Mutations in a minibinder against universal stress protein

Target, universal stress protein: MQRILVAHDGSKASDKALRKALEIALSMNSSLTVLAVVPELYLTELSDADRQRITEVLKRETEDNMERIRKSLSGKPIEIKFLVREGDPAEKILETAHKMKVDLIVTGSHGKHGTKKFLIGSVSAKVVEYSKCPVLVVK

Starting minibinder: MKLFEQLQMAYEYFMADYGEELNRGKFKMKLRVTKDTPDLLKAIAYLEDEDGNTLMEFPITYN

A model of the two together, with the target as the first chain:
Amino acid sequence: MQRILVAHDGSKASDKALRKALEIALSMNSSLTVLAVVPELYLTELSDADRQRITEVLKRETEDNMERIRKSLSGKPIEIKFLVREGDPAEKILETAHKMKVDLIVTGSHGKHGTKKFLIGSVSAKVVEYSKCPVLVVK
Amino acid sequence: MKLFEQLQMAYEYFMADYGEELNRGKFKMKLRVTKDTPDLLKAIAYLEDEDGNTLMEFPITYN
């Protein structure tokens, strides 16, 4: 081993997935790729001003989140890469895993505070269904 | 909560009911802004079918 891919959507749940992926990567001396996918949105029905505002906010948040993660991972004795993609989240996770020949995909599950009965989220479920490599879903 | 996270939550909410249609591009996730001030963005993410009907909505608030 190996290359590990972790999907990060900016949520607390994906922070848990990231911590677990990092533990595994350090234990096995693996490289870690952190992937954020911005879901495709159809913004054609917004004013130019609203479209620009939304695009700028999303870009800033994505950059800020990756910088926060980069700082939290600083000094770790493994190779860490950061990628941002746009599109269908499950499709882009699977596509990236295939192109990079990853050995493990790590994802968070969909969960809400106060409910322990949440199923695996639809994105994670699709990744599990179609992945050619092992998938770890972190609850 | 960040706008990015809320959009991911909206996407998951729509995927739970219409995942095949979203994946095939048959239904579309769209956004409309309802309030935009320096301190507050309110919007609605919505799922639109092939005929332009709104099937589901997910409210979004960003501070």

All structures and outcomes here are computed rather than measured, so every effect on binding is a prediction.

Step 1. Lys28Phe + Asp36Trp changes two sites on the binder's first strand. Lys28 rests on target Tyr42, while Asp36 forms a salt bridge with target Arg53 but lies near the like charge of target Asp50. Predicted binding is essentially unchanged, and the start remains the working design. Phe28 still meets Tyr42, Trp36 lies against target Arg53 and Ile54, and binder Leu3 loses Ile54. Relief of repulsion may be offset by the lost interactions.

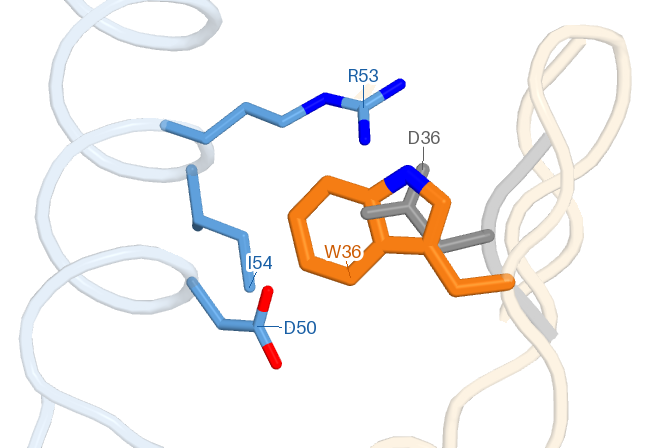
Asp36Trp, with the old side chain gray, the new one orange, and target Asp50, Arg53 and Ile54 blue. Here and below, any dashes link polar atoms that lie close in one sampled model; some don't hold up in repeat predictions, and the text doesn't count them.

Step 2. Arg32Pro replaces a first-strand residue that only grazes target Leu46. The variant ranks worse and is dropped. No reliable pose emerges, but proline lacks a backbone NH and restricts the chain, so it may distort the strand.

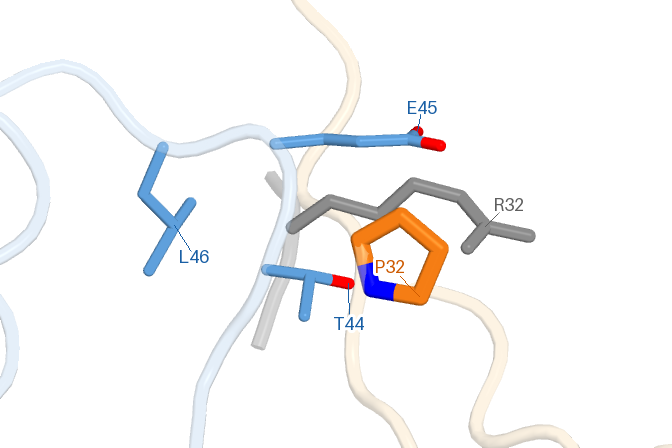
Arg32Pro beside target Thr44, Glu45 and Leu46.

Step 3. Leu31Asp alters the neighboring strand residue, which sits against target Leu43 and Ile54. The calculation disfavors it, and Leu31 stays. The modeled complex is too uncertain to read, though placing a carboxylate among hydrophobic side chains probably costs hydration with little in return.

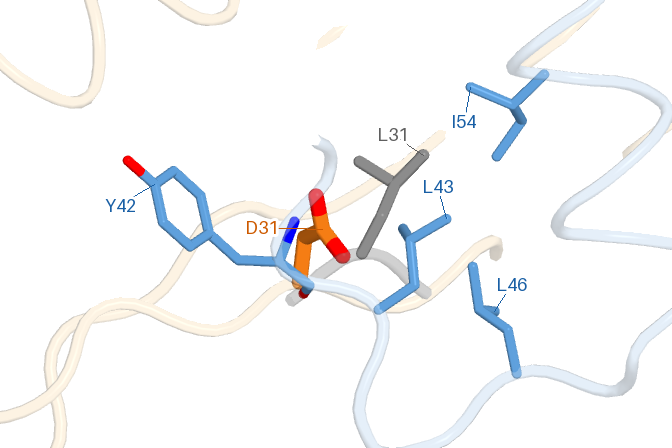
Leu31Asp with target Tyr42, Leu43, Leu46 and Ile54.

Step 4. Lys28Val shortens the side chain lying on target Tyr42. It ranks about level with the working design and is not kept. The binder shifts, Val28 finds no lasting partner, and contacts are traded elsewhere. The side-chain contact at position 28 appears dispensable.

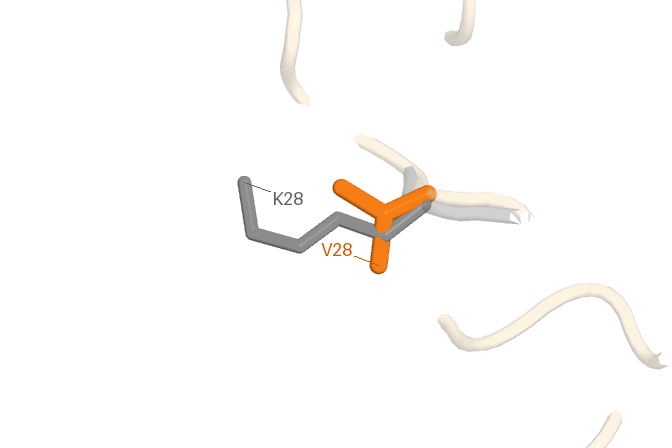
Lys28Val, with the old binder superimposed on the new pose.

Step 5. Leu7Tyr changes a residue of the binder's helix that nestles against target Leu41 and Leu58. Predicted binding is reduced, so Leu7 is retained. There is no dependable pose to inspect; a larger ring with a polar tip may fit poorly between the two target leucines.

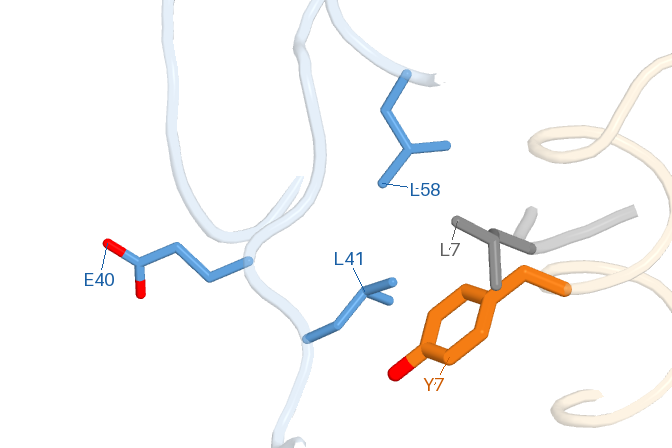
Leu7Tyr near target Glu40, Leu41 and Leu58.

Step 6. Asp36Asn puts an amide in place of the carboxylate that pairs with target Arg53 and lies close to target Asp50. The variant ranks far better and becomes the working design. Asn36 hydrogen-bonds to both residues, while binder Lys30 gains contact with target Glu45 and binder Leu41 with Arg53. The likely benefit is that a neutral group of nearly the same shape removes the repulsion from Asp50 while still engaging Arg53.

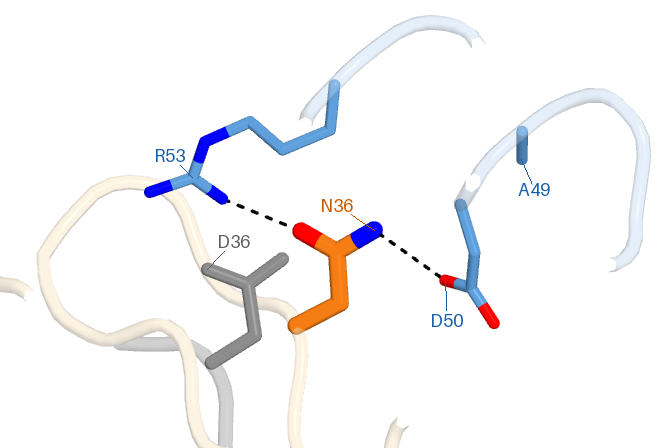
Asp36Asn with target Ala49, Asp50 and Arg53.

Step 7. Leu3Tyr acts at the start of the helix, where Leu3 touches target Ile54, Val57 and Leu58 and its backbone hydrogen-bonds to target Glu61. It is far inferior by the score and is discarded. Tyr3 keeps those partners except Leu58, and binder Glu12 picks up new contacts farther along. A flat ring probably matches this aliphatic patch less well than leucine.

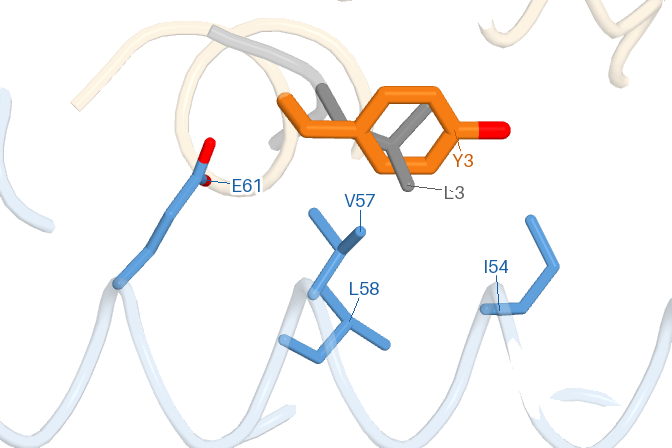
Leu3Tyr against target Ile54, Val57, Leu58 and Glu61.

Step 8. Asn36Gly removes the side chain that hydrogen-bonds to target Asp50 and Arg53. The mutation is computed to be strongly unfavorable, and Asn36 stays. Glycine makes no persistent contact, and binder Leu41 loses Arg53. Neutrality alone is evidently insufficient: the site seems to need a side chain that reaches the target.

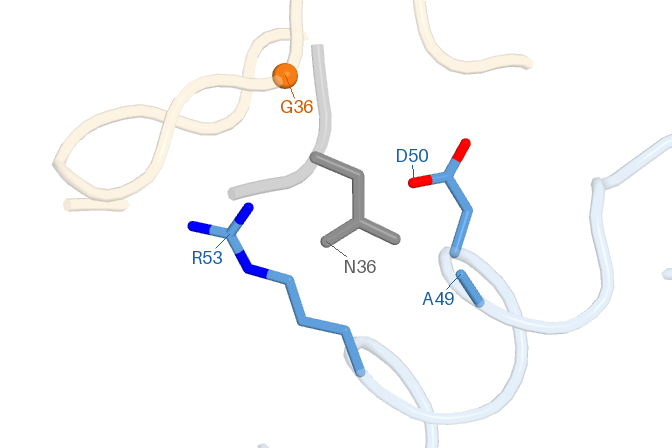
Asn36Gly beside target Ala49, Asp50 and Arg53.

Step 9. Asn36Val exchanges the same amide, bonded to target Asp50 and Arg53, for a small hydrophobic group. It ranks far worse and is set aside. No trustworthy pose is obtained. Valine cannot form side-chain hydrogen bonds and, being short and branched next to the backbone, may be unable to compensate through packing.

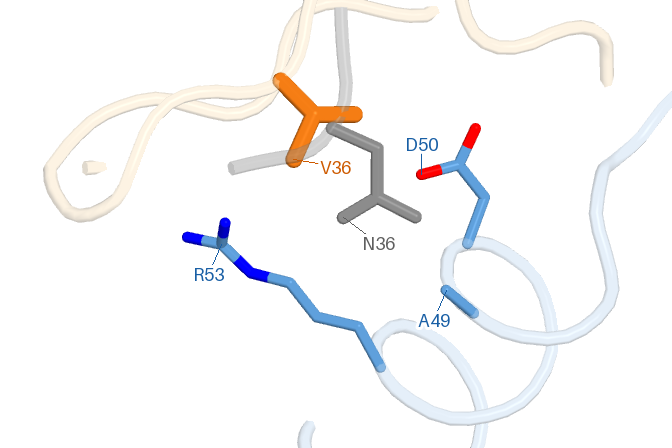
Asn36Val near target Ala49, Asp50 and Arg53.

Step 10. Leu41Glu introduces a charge on the binder's second strand, where the leucine leans on target Arg53. Predicted binding is greatly reduced, and the leucine is kept. Glu41 forms a salt bridge with Arg53, but binder Asn36 loses its hydrogen bond to that arginine and binder Leu3 loses target Ile54. The new ion pair may compete with a more useful arrangement.

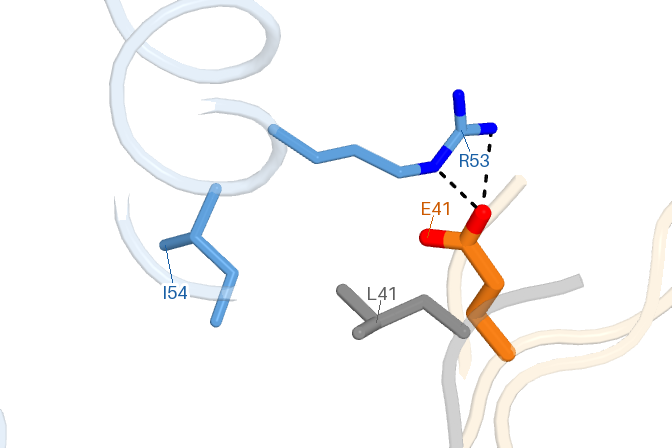
Binder Leu41Glu with target Arg53 and Ile54.

Step 11. Gln8Gly + Lys30Gln alters both helix and first strand. Gln8 hydrogen-bonds to target Asp9, and Lys30 forms a salt bridge with target Glu45. The pair is disfavored by the calculation and is not adopted. Gly8 only brushes target Pro39, and Gln30 rests on target Tyr42. Either lost polar interaction could matter, as could glycine's tendency to loosen a helix.

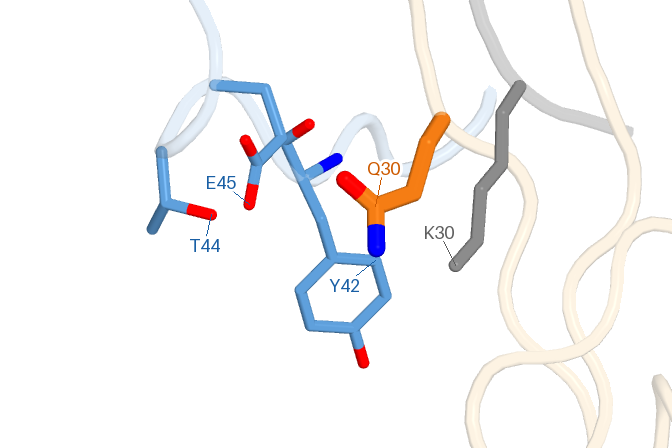
Lys30Gln with target Tyr42, Thr44 and Glu45.

Step 12. Asn23Tyr enlarges a residue late in the helix that scarcely reaches target Lys126. Predicted binding is improved, and the mutation joins the working design. Tyr23 contacts target Asp88, Ala90, Glu91, Leu94, Lys126 and Tyr130, and its backbone hydrogen-bonds to Asp88. Binder Glu20 also gains a salt bridge with Lys126. The ring probably helps by covering surface that asparagine leaves unused.

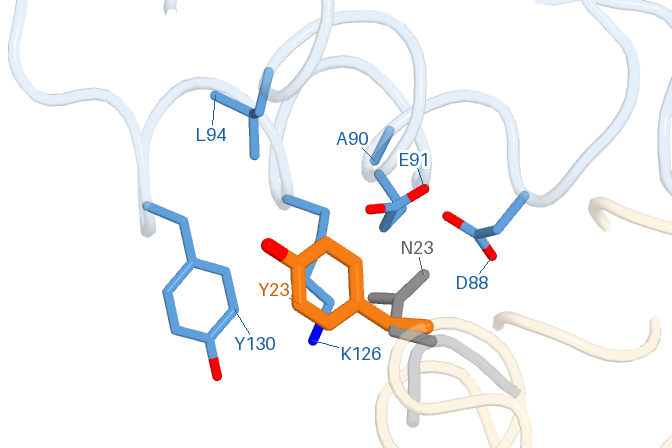
Asn23Tyr among target Asp88, Ala90, Glu91, Leu94, Lys126 and Tyr130, with the old binder overlaid on the new pose.

Step 13. Leu22Asn changes the adjacent helix residue, which is in marginal contact with target Asp88. The result is inferior by the score, so Leu22 remains. Asn22 has no stable target partner, and the salt bridge from binder Glu20 to target Lys126 disappears. Leucine may support the local helix geometry, which would make the effect indirect.

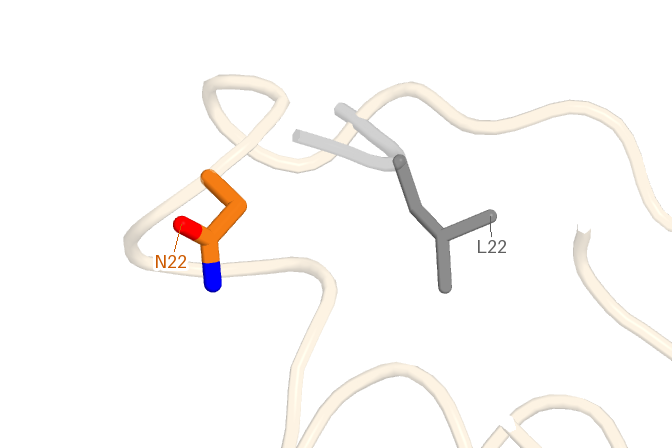
Leu22Asn, with the old binder aligned to the new pose.

Step 14. Asn36Tyr places an aromatic ring where the amide hydrogen-bonds to target Asp50 and Arg53. The calculation strongly disfavors it, and it is dropped. Tyr36 lies against target Asp50, Arg53 and Ile54 without those bonds. Binder Leu3 loses Ile54, and binder Tyr23 loses its backbone bond to target Asp88, suggesting that the bulk disturbs how the binder sits.

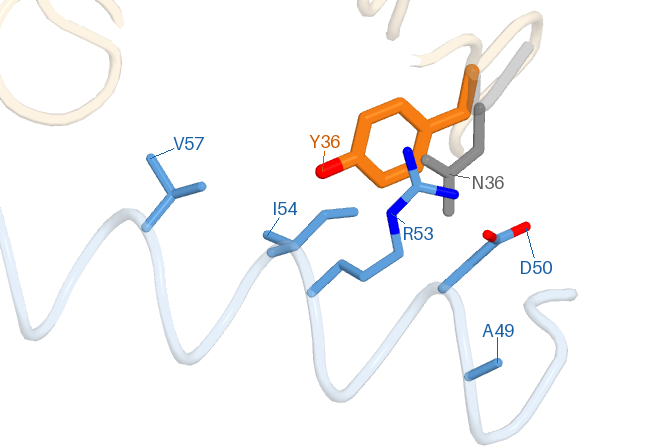
Asn36Tyr with target Ala49, Asp50, Arg53, Ile54 and Val57.

Step 15. Lys2Ser + Phe4Leu trims two side chains near the binder's N-terminus. Lys2, in a loop, touches target Glu61; Phe4, in the helix, touches target Asp9, Val38, Leu58 and Glu61. The pair is superior by the score and is carried forward. Ser2 still meets Glu61, and Leu4 keeps Leu58 and Glu61, including a backbone hydrogen bond to the latter. Binder Gln8 gains a hydrogen bond to the backbone of Asp9. Smaller residues may let the helix settle more comfortably, but neither mutation can be credited alone.

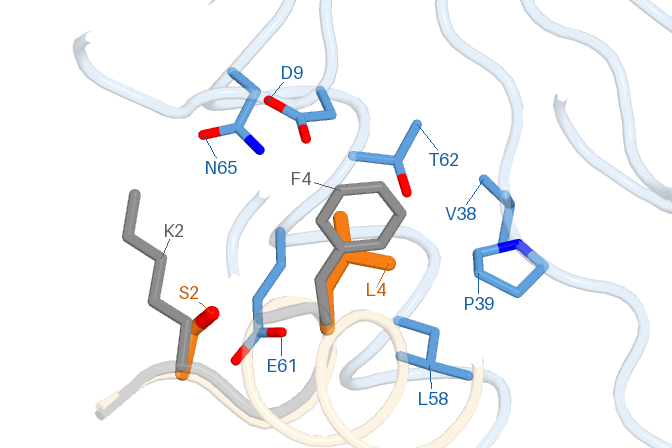
Lys2Ser + Phe4Leu near target Asp9, Val38, Leu58 and Glu61.

Step 16. Asn36Met substitutes a flexible nonpolar chain for the amide bonded to target Asp50 and Arg53. Predicted binding is about the same, and the working design keeps Asn36. Met36 lies along target Asp50, Arg53 and Ile54, and the backbone of binder Pro38 gains a hydrogen bond to Arg53, although binder Leu3 and Leu41 lose Ile54. Adaptable packing can apparently stand in for the amide's hydrogen bonds.

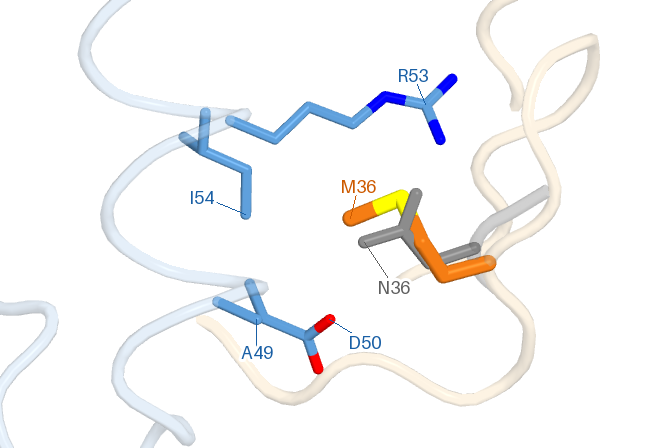
Asn36Met beside target Ala49, Asp50, Arg53 and Ile54.

Step 17. Asn36Leu replaces that partner of target Asp50 and Arg53 with a branched nonpolar residue. It ranks worse and is not kept. Leu36 touches both but, unlike methionine, does not reach target Ile54. Binder Leu3 and Leu31 also lose Ile54, and binder Lys30 loses its salt bridge with target Glu45. Leucine's forked end may adapt less readily than methionine's slender chain.

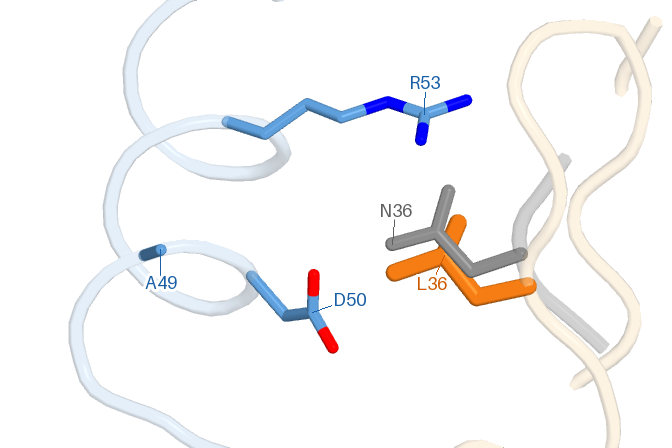
Asn36Leu with target Ala49, Asp50 and Arg53.

Step 18. Leu40Lys adds a positive charge at a second-strand position that only skims target Arg53. The calculation shows no clear preference, and Leu40 stays. Lys40 is just as peripheral, which probably explains the tolerance.

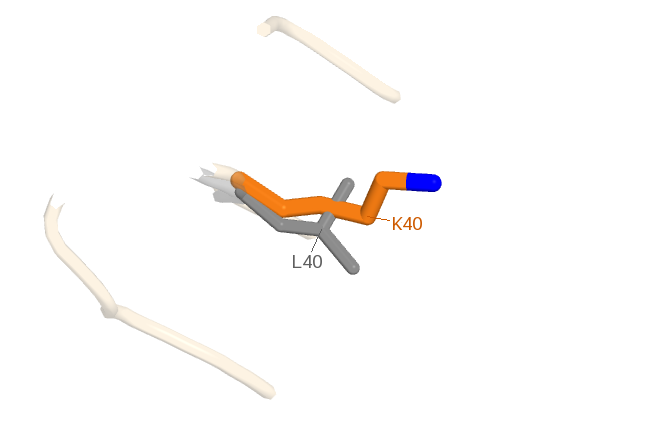
Leu40Lys in close-up.

Step 19. Leu22Tyr + Thr37Ser changes a helix residue that lightly touches target Asp88 and a first-strand residue whose backbone hydrogen-bonds to target Arg53. The combination is computed to be highly unfavorable and is discarded. Ser37 preserves the backbone bond, while Tyr22 settles against Asp88 and binder Tyr11 loses its packing there. Competition between the tyrosines is possible, but the contacts do not clearly explain so large an effect or show which mutation causes it.

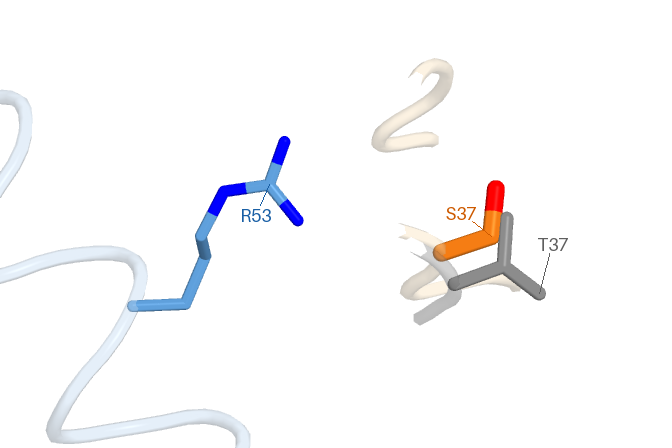
Thr37Ser beside target Arg53.

The best design overall is the working design from step 15. It carries Lys2Ser + Phe4Leu + Asn23Tyr + Asp36Asn, ranks far better than the start, and has a confidently predicted interface.

Final minibinder: MSLLEQLQMAYEYFMADYGEELYRGKFKMKLRVTKNTPDLLKAIAYLEDEDGNTLMEFPITYN

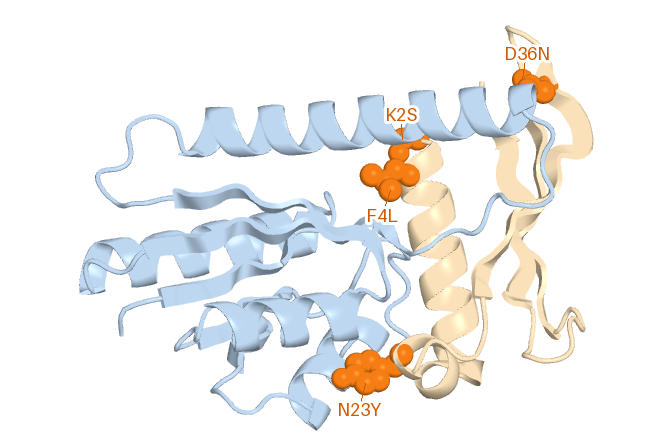
The final complex, with the target pale blue, the binder pale orange, and side chains that differ from the start as orange spheres.

For this target, the predictions favor an aliphatic core, with binder Leu3, Leu7 and Leu31 covering target Leu41, Leu43, Ile54, Val57 and Leu58. In the final model, backbone hydrogen bonds tie binder Leu3 and Leu4 to target Glu61 and binder Met29 to target Tyr42. Ser2 and Leu4 are favored as a pair, as is retaining Gln8 and Lys30 opposite target Asp9 and Glu45. Farther along the helix, tyrosine at binder position 23 extends the interface toward target Leu94 and Tyr130.

Opposite target Asp50 and Arg53, the predictions favor a neutral side chain at binder position 36 that reaches both without crowding. Asparagine does this with hydrogen bonds, and methionine ranks similarly with flexible packing. Aspartate, glycine, valine, leucine and tyrosine all rank below asparagine there.

Binder positions 28 and 40 tolerate the substitutions tried. The calculations argue against tyrosine at binder position 3 or 7, proline at 32, asparagine at 22, and Tyr22 together with Ser37. They also disfavor an acidic residue at binder position 31 or 41, even when the one at 41 gains a salt bridge.